Substitutions in a nanobody against a bacterial YbjN domain protein

The target is a YbjN domain-containing protein from bacteria, with this sequence: MVTREDIQSFIDRLDGMVQEVEEVQPGLWLIQTSESAEVVVHFNPSVVVLRVRVMEPPADESRRRELYRELLELNASDLVHGSYGLEGDHVVLTDALELESLDFSEFQASFDSILLALASHMGALAPYRER

Its binding site lies mostly on beta strands, where leucines and valines sit among charged and polar side chains. The binder is a nanobody (VHH) that starts as: QVQLQESGGGLVQPGGSLRLSCAASGRIDDDYTVSWFRQAPGKEREFVAVAIFWLGRVFYADSVQGRFTVSRDDAKNTVYLQMNSLKPEDTAVYYCAIRRRASSGRPATYWGQGTQVTVSS

Structure prediction before any mutation:
């Protein structure tokens, strides 16, 4: 079973992609990437969860509906790891990794994939960032 | 650049409640995380809670889970720490800290001055 210390080690090995890391309490890391993305890594019983900030939905109901359809389509057709979802008032990209037998290459693949997805979807989501 | 001022501390009996305030001189938007720490005499500073506003989540230290609650009033640029069911071991100076996403990669953490909470009979 992968431990909190193992996850710390995985984060340390993400060298060139990570600008700053703060473990605000055991098992909760706030990460700023070199490309200014913010990632929260949370160690839980049996899983580690990665969460990336995406955007706040537009205030207009029609535009929100269009956004949510776009996000669901991206979830179904384009995401290799994780899925878009809503957390409070924000769109968040989330991936959960089972701790049993998790290794660095799997952790890195998730981390890299969700950040690449966010970057590559920037154009598709841009129309919805205006309020 | 952002100045923080804590208030609301004081003397309270075990089982009592206090609400601490952390007032900011500028807008606290969703790009910030706001943390509460505490430090008892002769001890190291201890994490209490962190609010990650863009995630809509607050994470608490195990020792305060279920008793303390963080909330925000955007109109007043103020974050609150509601402390219920207080115990003598909660006695400490409480600090708020705000961390802003660094656009240039520089860390930008701002601390308040602290407010004393004393839980005693």

Numbering runs sequentially along each chain, not by an antibody scheme. All structures and outcomes here come from computational prediction, and none is measured.

On the target, L28, L30, V40 and V92 supply nonpolar surface, E20, E22, E38, E56 and E87 negative charge, and R51 and R53 positive charge. The nanobody meets them mainly with its binding loops, CDR1, CDR2 and CDR3. Each design is made from, and compared with, the best so far, called the incumbent.

Is D31T predicted to hurt binding? Yes, it hurts. In the starting design, D31 of CDR1 forms a salt bridge with target R53. Threonine has no charge to offer that arginine, and it may also alter the loop's shape. The variant cannot be placed reliably on the target, so the cause remains open. The starting design stays the incumbent.

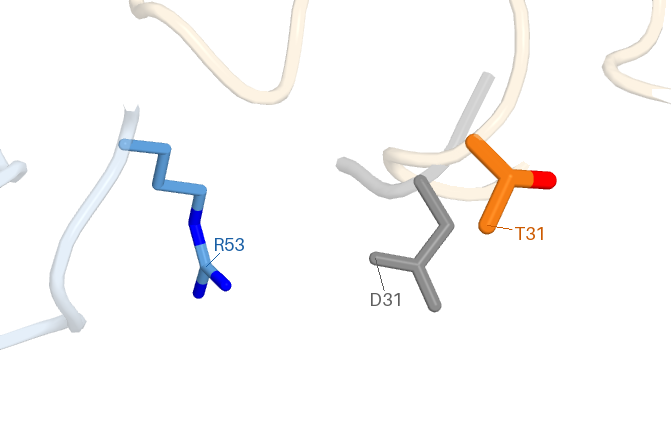
D31T is shown beside target R53, with the old side chain in gray, the new one in orange and the target in blue. Throughout, dashed lines are the polar contacts of just the one model drawn; only those that persist from model to model count as bonds in the text.

What is the predicted effect of I52L on binding? Negative. I52 in CDR2 rests against target L30 and V40, whereas the leucine variant has no dependable placement. Both side chains are nonpolar and equal in size, but they branch at different carbons, which suggests that shape matters here. I52 stays.

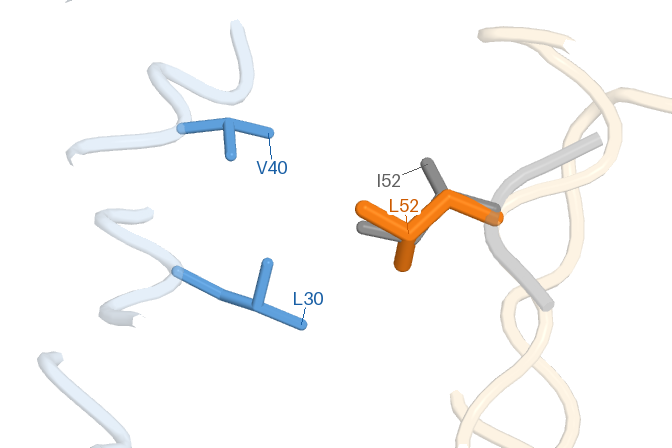
I52L is shown with target L30 and V40.

If you tried L55Y+F59V, what outcome for binding would you anticipate? The prediction is a large decline. In CDR2, L55 nestles among target V40, R51, E87 and V92, while F59 lies against target L28 and H42. Tyrosine may crowd the first spot and valine may underfill the second, but the variant's position is uncertain and neither substitution can be blamed alone. Both are dropped.

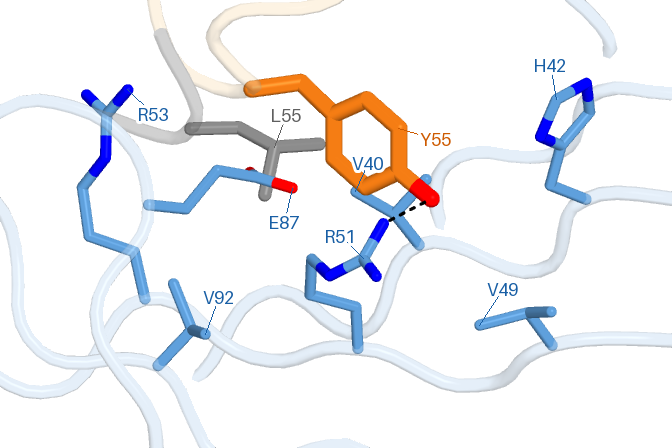
L55Y is shown among target residues including V40, R51, E87 and V92.

Any computed binding penalty from R57D? Yes, a heavy one. R57 in CDR2 forms a salt bridge with target E87 while lying against the like-charged target R51. Aspartate might seem a good partner for that arginine, but it is much shorter and carries the same charge as the glutamate. No convincing complex emerges, plausibly because attraction to target E87 turns into repulsion. R57 is retained.

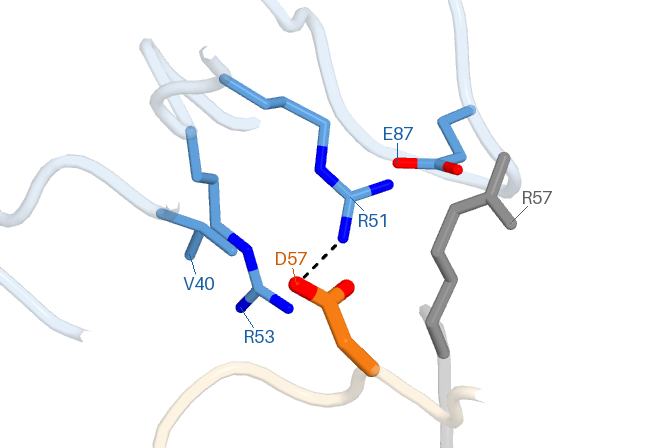
R57D is shown with target V40, R51, R53 and E87.

If R99Y+R101I went into the binder, would the modelled complex be more or less stable? Much less stable. In CDR3, R99 forms salt bridges with target E20 and E22. R101 touches target S36 and hydrogen bonds to its backbone, though it also sits near the positive target R53. The variant finds no trustworthy fit. Removing positive charge beside an acidic patch is a possible cause, but the two effects cannot be separated, and the pair is discarded.

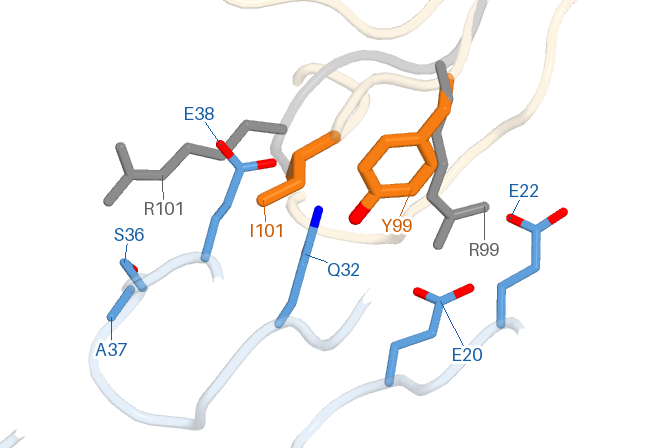
R99Y+R101I is laid onto the earlier design's pose, near target E20, E22, S36 and E38.

Does R101P+A102L hurt predicted binding? No, it helps. In CDR3, P101 gives up the arginine's contacts with target S36 and only grazes target Q32 and E38. L102 brushes target Q19, E20 and Q32, where alanine brushed just Q32.

Such faint contacts do not explain the gain. Relief of repulsion from target R53, or a loop stiffened by proline, might contribute, but neither substitution can take the credit alone. This design becomes the incumbent, and both carry forward.

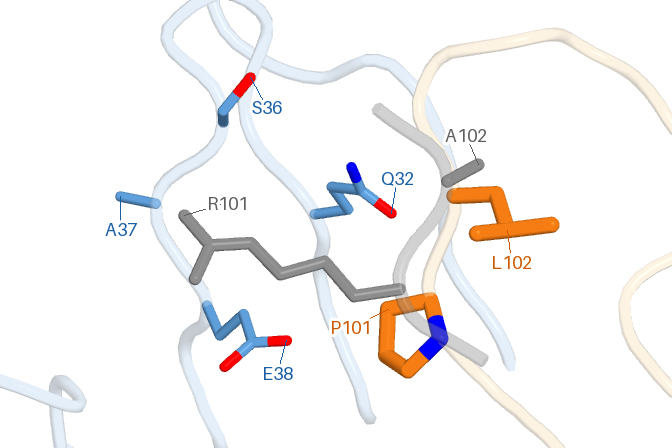
R101P+A102L is shown with target Q32, S36, A37 and E38.

What is the computed effect of F59Y on binding? Neutral. Tyrosine lies against target L28 and H42 just as phenylalanine does, and binder P101 settles against target E38. The shared aromatic ring appears to do the work at this CDR2 position, with no evident benefit from the hydroxyl. The incumbent keeps F59.

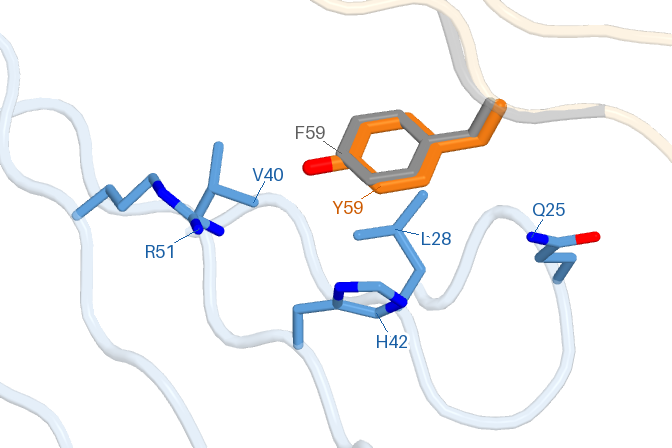
F59Y is shown with target Q25, L28, V40, H42 and R51.

What would you anticipate for binding if you tried L55R? A steep predicted decline. The leucine's packing against target V40, R51, E87 and V92 gives way to a complex with no well-defined arrangement. Arginine could in principle pair with target E87, but a long, charged side chain probably sits poorly beside two valines and another arginine. L55 remains.

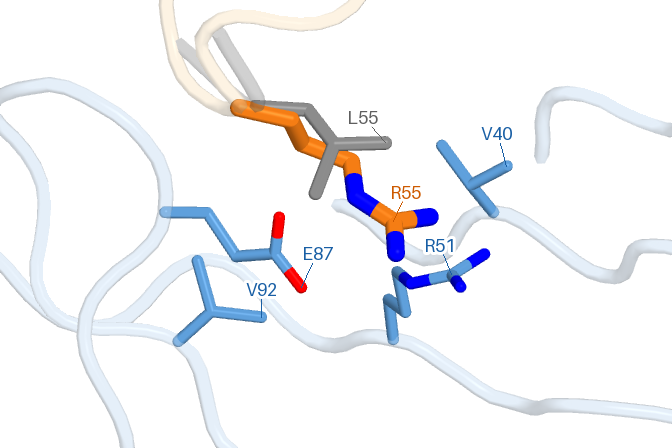
L55R is laid onto the earlier design's pose, with target V40, R51, E87 and V92.

Is any binding penalty predicted from T33Y+F59V? Yes, a large penalty. T33 in CDR1 touches target L30, and F59 in CDR2 covers target L28 and H42. A bulky ring may not fit where threonine does, and valine removes a ring that already fits. With no reliable model of the new contacts, either or both could be responsible. Neither is kept.

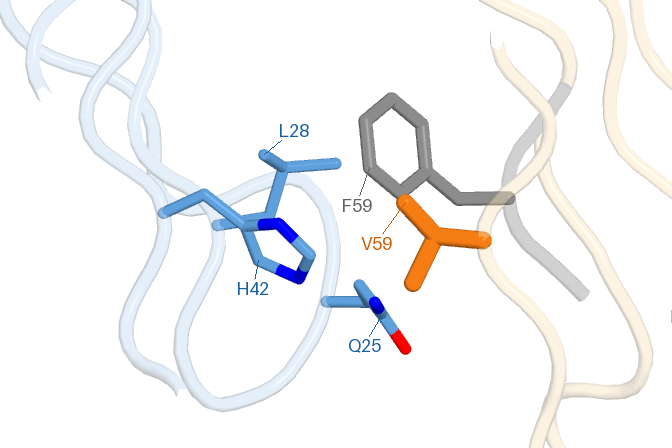
F59V is shown with target Q25, L28 and H42.

With L55S in the binder, would the predicted complex be more or less stable? Far less stable. Serine is small and polar, and is unlikely to fill the space leucine occupies among target V40, R51, E87 and V92. The variant's placement is unresolved. Taken with the arginine result, this suggests that the position needs nonpolar bulk of about leucine's size, and the incumbent is unchanged.

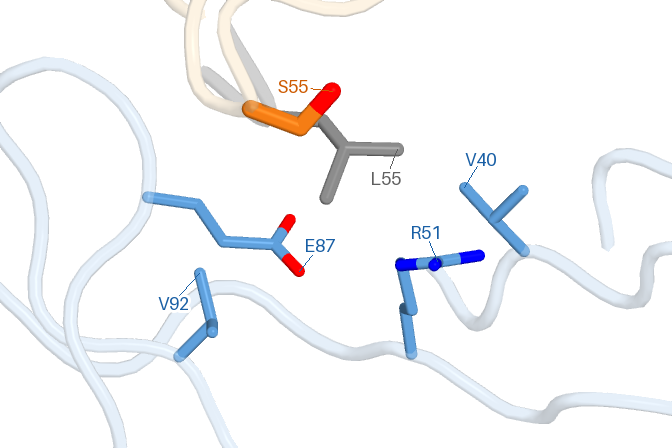
L55S is shown with target V40, R51, E87 and V92.

Does R99K hurt the modelled binding? No, it is essentially unchanged. Lysine preserves the salt bridges from CDR3 to target E20 and E22, though it loses the arginine's packing against E22. Elsewhere, binder P101 gains contact with target E38. Positive charge seems to matter more here than which side chain delivers it. The incumbent keeps R99.

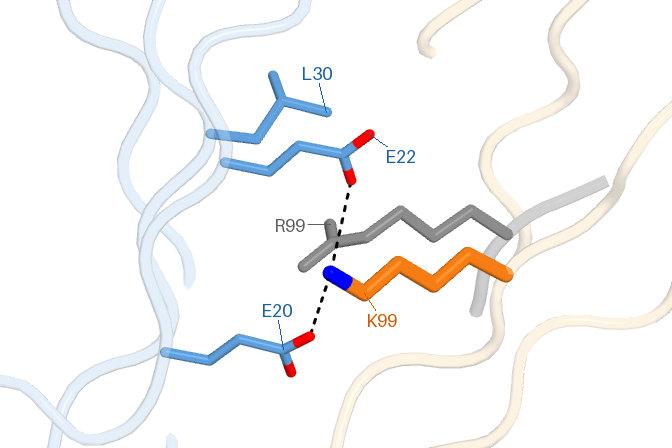
R99K is shown with target E20, E22 and L30.

What is the effect of P107V on predicted binding? Positive. In the incumbent, P107 of CDR3 has no lasting contact with the target, whereas valine presses against target E20 and Q32. Even polar side chains have carbon stems on which a small nonpolar group can rest.

Nearby contacts shift too. Binder R106 now leans on target E20, while binder R99 gains packing against target L30 and loses its salt bridge to E20. The benefit may therefore reflect a better seating of the whole loop. V107 joins P101 and L102 in the new incumbent.

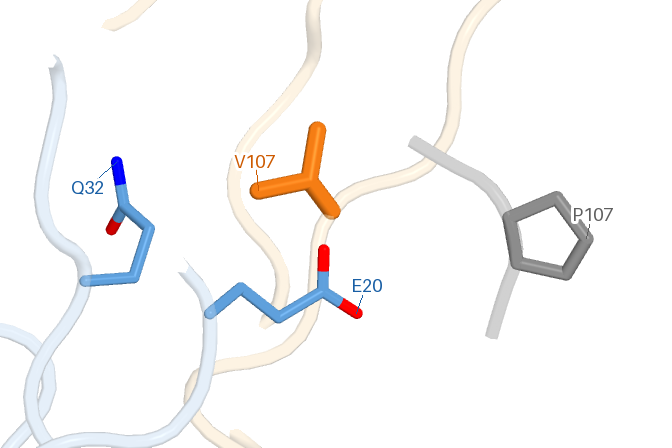
P107V is shown with target E20 and Q32, the old binder laid onto the new pose.

If you tried R106K, what would you expect for binding? Essentially no predicted change. R106 in CDR3 both rests on target E20 and forms a salt bridge with it, and lysine keeps only the packing. The bridge between binder D31 and target R53 also disappears. Neither bridge seems essential in this setting, so the earlier cost of D31T may involve more than charge. The incumbent stands.

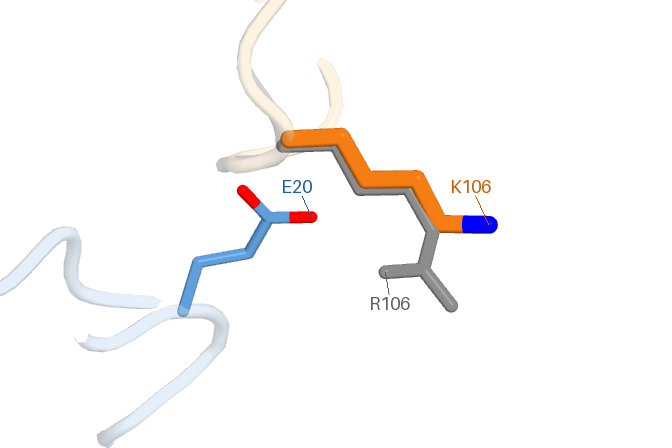
R106K is shown beside target E20.

Any predicted binding penalty from R106F? None, and no bonus either. Phenylalanine gives up the salt bridge to target E20 but lies against both target Q19 and E20. The added packing may offset the lost charge, or this position may simply contribute little. R106 stays.

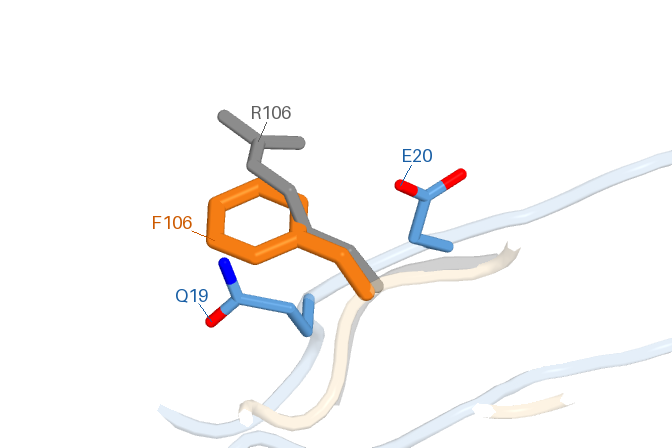
R106F is shown with target Q19 and E20.

If I52E+F59V went into the binder, would the computed complex be more or less stable? Much less stable. In the incumbent's CDR2, I52 contacts target V40 and F59 contacts target L28 and H42. The variant has no credible bound arrangement. Burying glutamate against valine is probably costly, as may be losing the ring, but the two are not tested separately. Both substitutions are set aside.

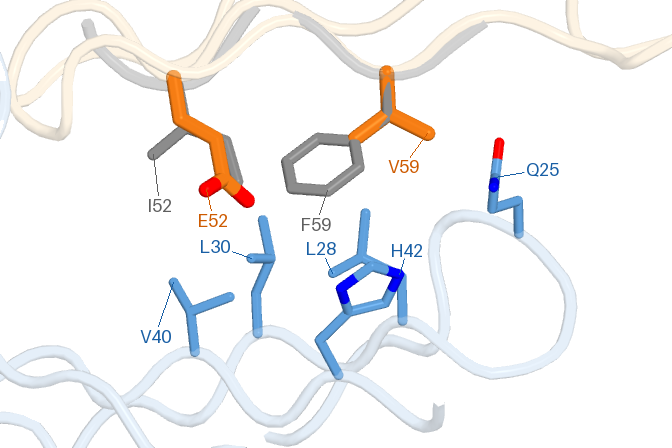
I52E+F59V is laid onto the earlier design's pose, with target Q25, L28, L30, V40 and H42.

Is D30S expected to hurt binding? Yes, the prediction worsens. D30 in CDR1 rests against target H90 and hydrogen bonds to it, despite lying near the like-charged target E56. Serine scarcely reaches either. Elsewhere, binder V50 gains contact with target V24 and binder R106 loses its packing on target E20. Holding the histidine appears to be worth more than escaping the repulsion, and D30 is kept.

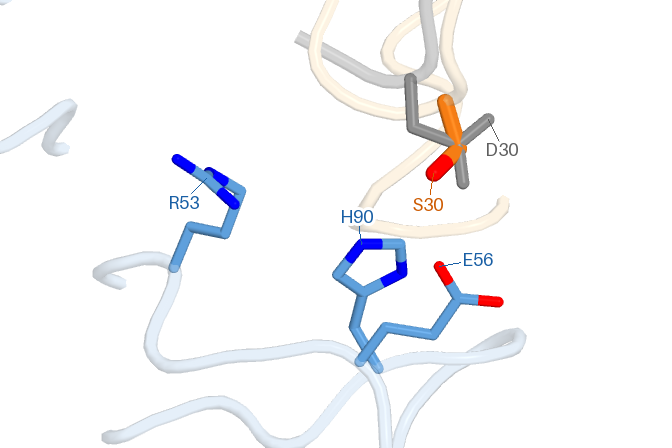
D30S is shown with target R53, E56 and H90.

What is the modelled effect of T109H on binding? Positive. T109 in CDR3 makes no consistent contact with the target, while histidine forms a hydrogen bond to target E22. Its longer side chain probably brings a donor within reach of that carboxylate. The design improves even though binder L55 loses its packing against target V40, and it becomes the incumbent.

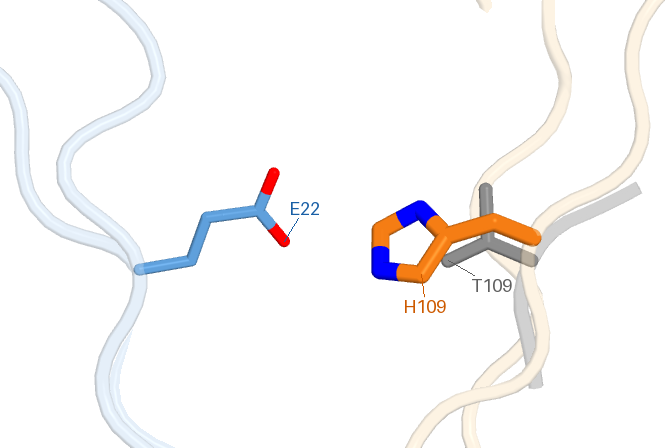
T109H is shown beside target E22.

What outcome for binding would you anticipate from L55R+F59L? A large decline is predicted. In CDR2, L55 now sits against target R51, E87 and V92, and F59 against target L28 and H42. Where the variant would sit is unclear. L55R alone is very damaging in an earlier incumbent and could account for this result, so little can be concluded about F59L. Neither carries forward.

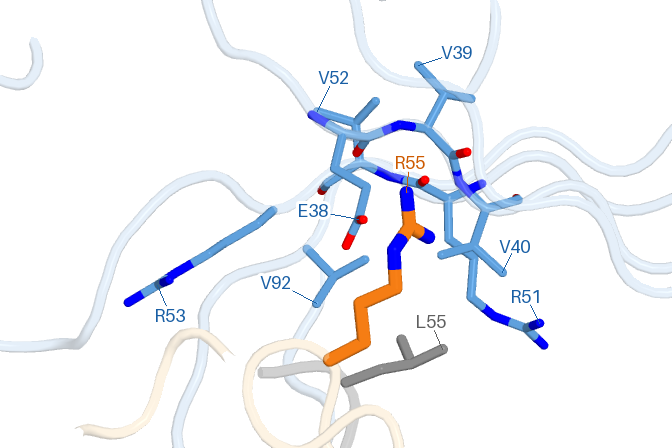
L55R is laid onto the earlier design's pose, among target residues including V40, R51, R53 and V92.

The best design overall carries R101P+A102L+P107V+T109H. Its predicted binding is far better than that of the starting design, and its interface is modelled with confidence. Its sequence is: QVQLQESGGGLVQPGGSLRLSCAASGRIDDDYTVSWFRQAPGKEREFVAVAIFWLGRVFYADSVQGRFTVSRDDAKNTVYLQMNSLKPEDTAVYYCAIRRPLSSGRVAHYWGQGTQVTVSS

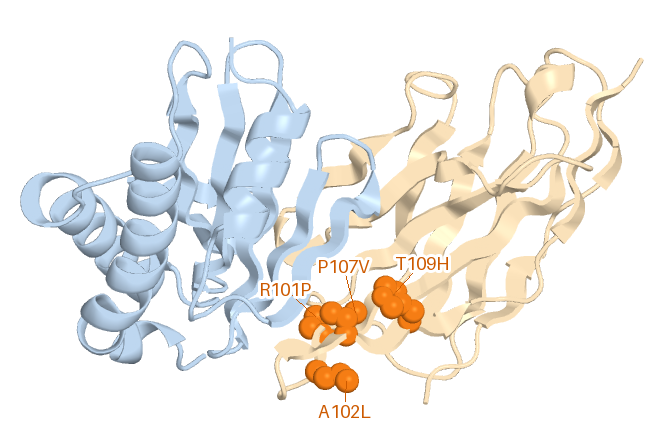
The whole final complex is shown with the target in pale blue, the binder in pale orange and the side chains that differ from the start as orange spheres.

Against this target, the predictions favor a closely fitted, largely nonpolar CDR2. That means isoleucine at binder position 52 against target V40, leucine at 55 against target R51, E87 and V92, and phenylalanine or tyrosine at 59 over target L28 and H42. Binder W54 lies against target V40, V52, R53, H90 and V92 and hydrogen bonds to E38, so it looks central, although no design tests it. Binder T33 and the framework residue F47 extend the packing to target L30 and Q25, respectively.

Around this core, the predictions favor partners for the target's polar side chains: arginine at binder position 57 for target E87, aspartate at 30 for target H90, and a positive residue at 99, where the final arginine pairs with target E22 and E38. The gains all come from CDR3, through proline and leucine together at 101 and 102, valine at 107 against target E20 and Q32, and histidine at 109 for target E22. Binder position 106 accepts arginine, lysine or phenylalanine about equally.

The binder changes that the predictions disfavor are a charged or small polar residue at 55, charge reversal at 57, even the modest switch to leucine at 52, and serine at 30 or threonine at 31. Designs that lose the ring at 59 or the charge at 99 also fare badly, though always alongside another substitution. Predicted binding is best served by preserving the fit of CDR1 and CDR2 and building new contacts from loosely engaged positions in CDR3.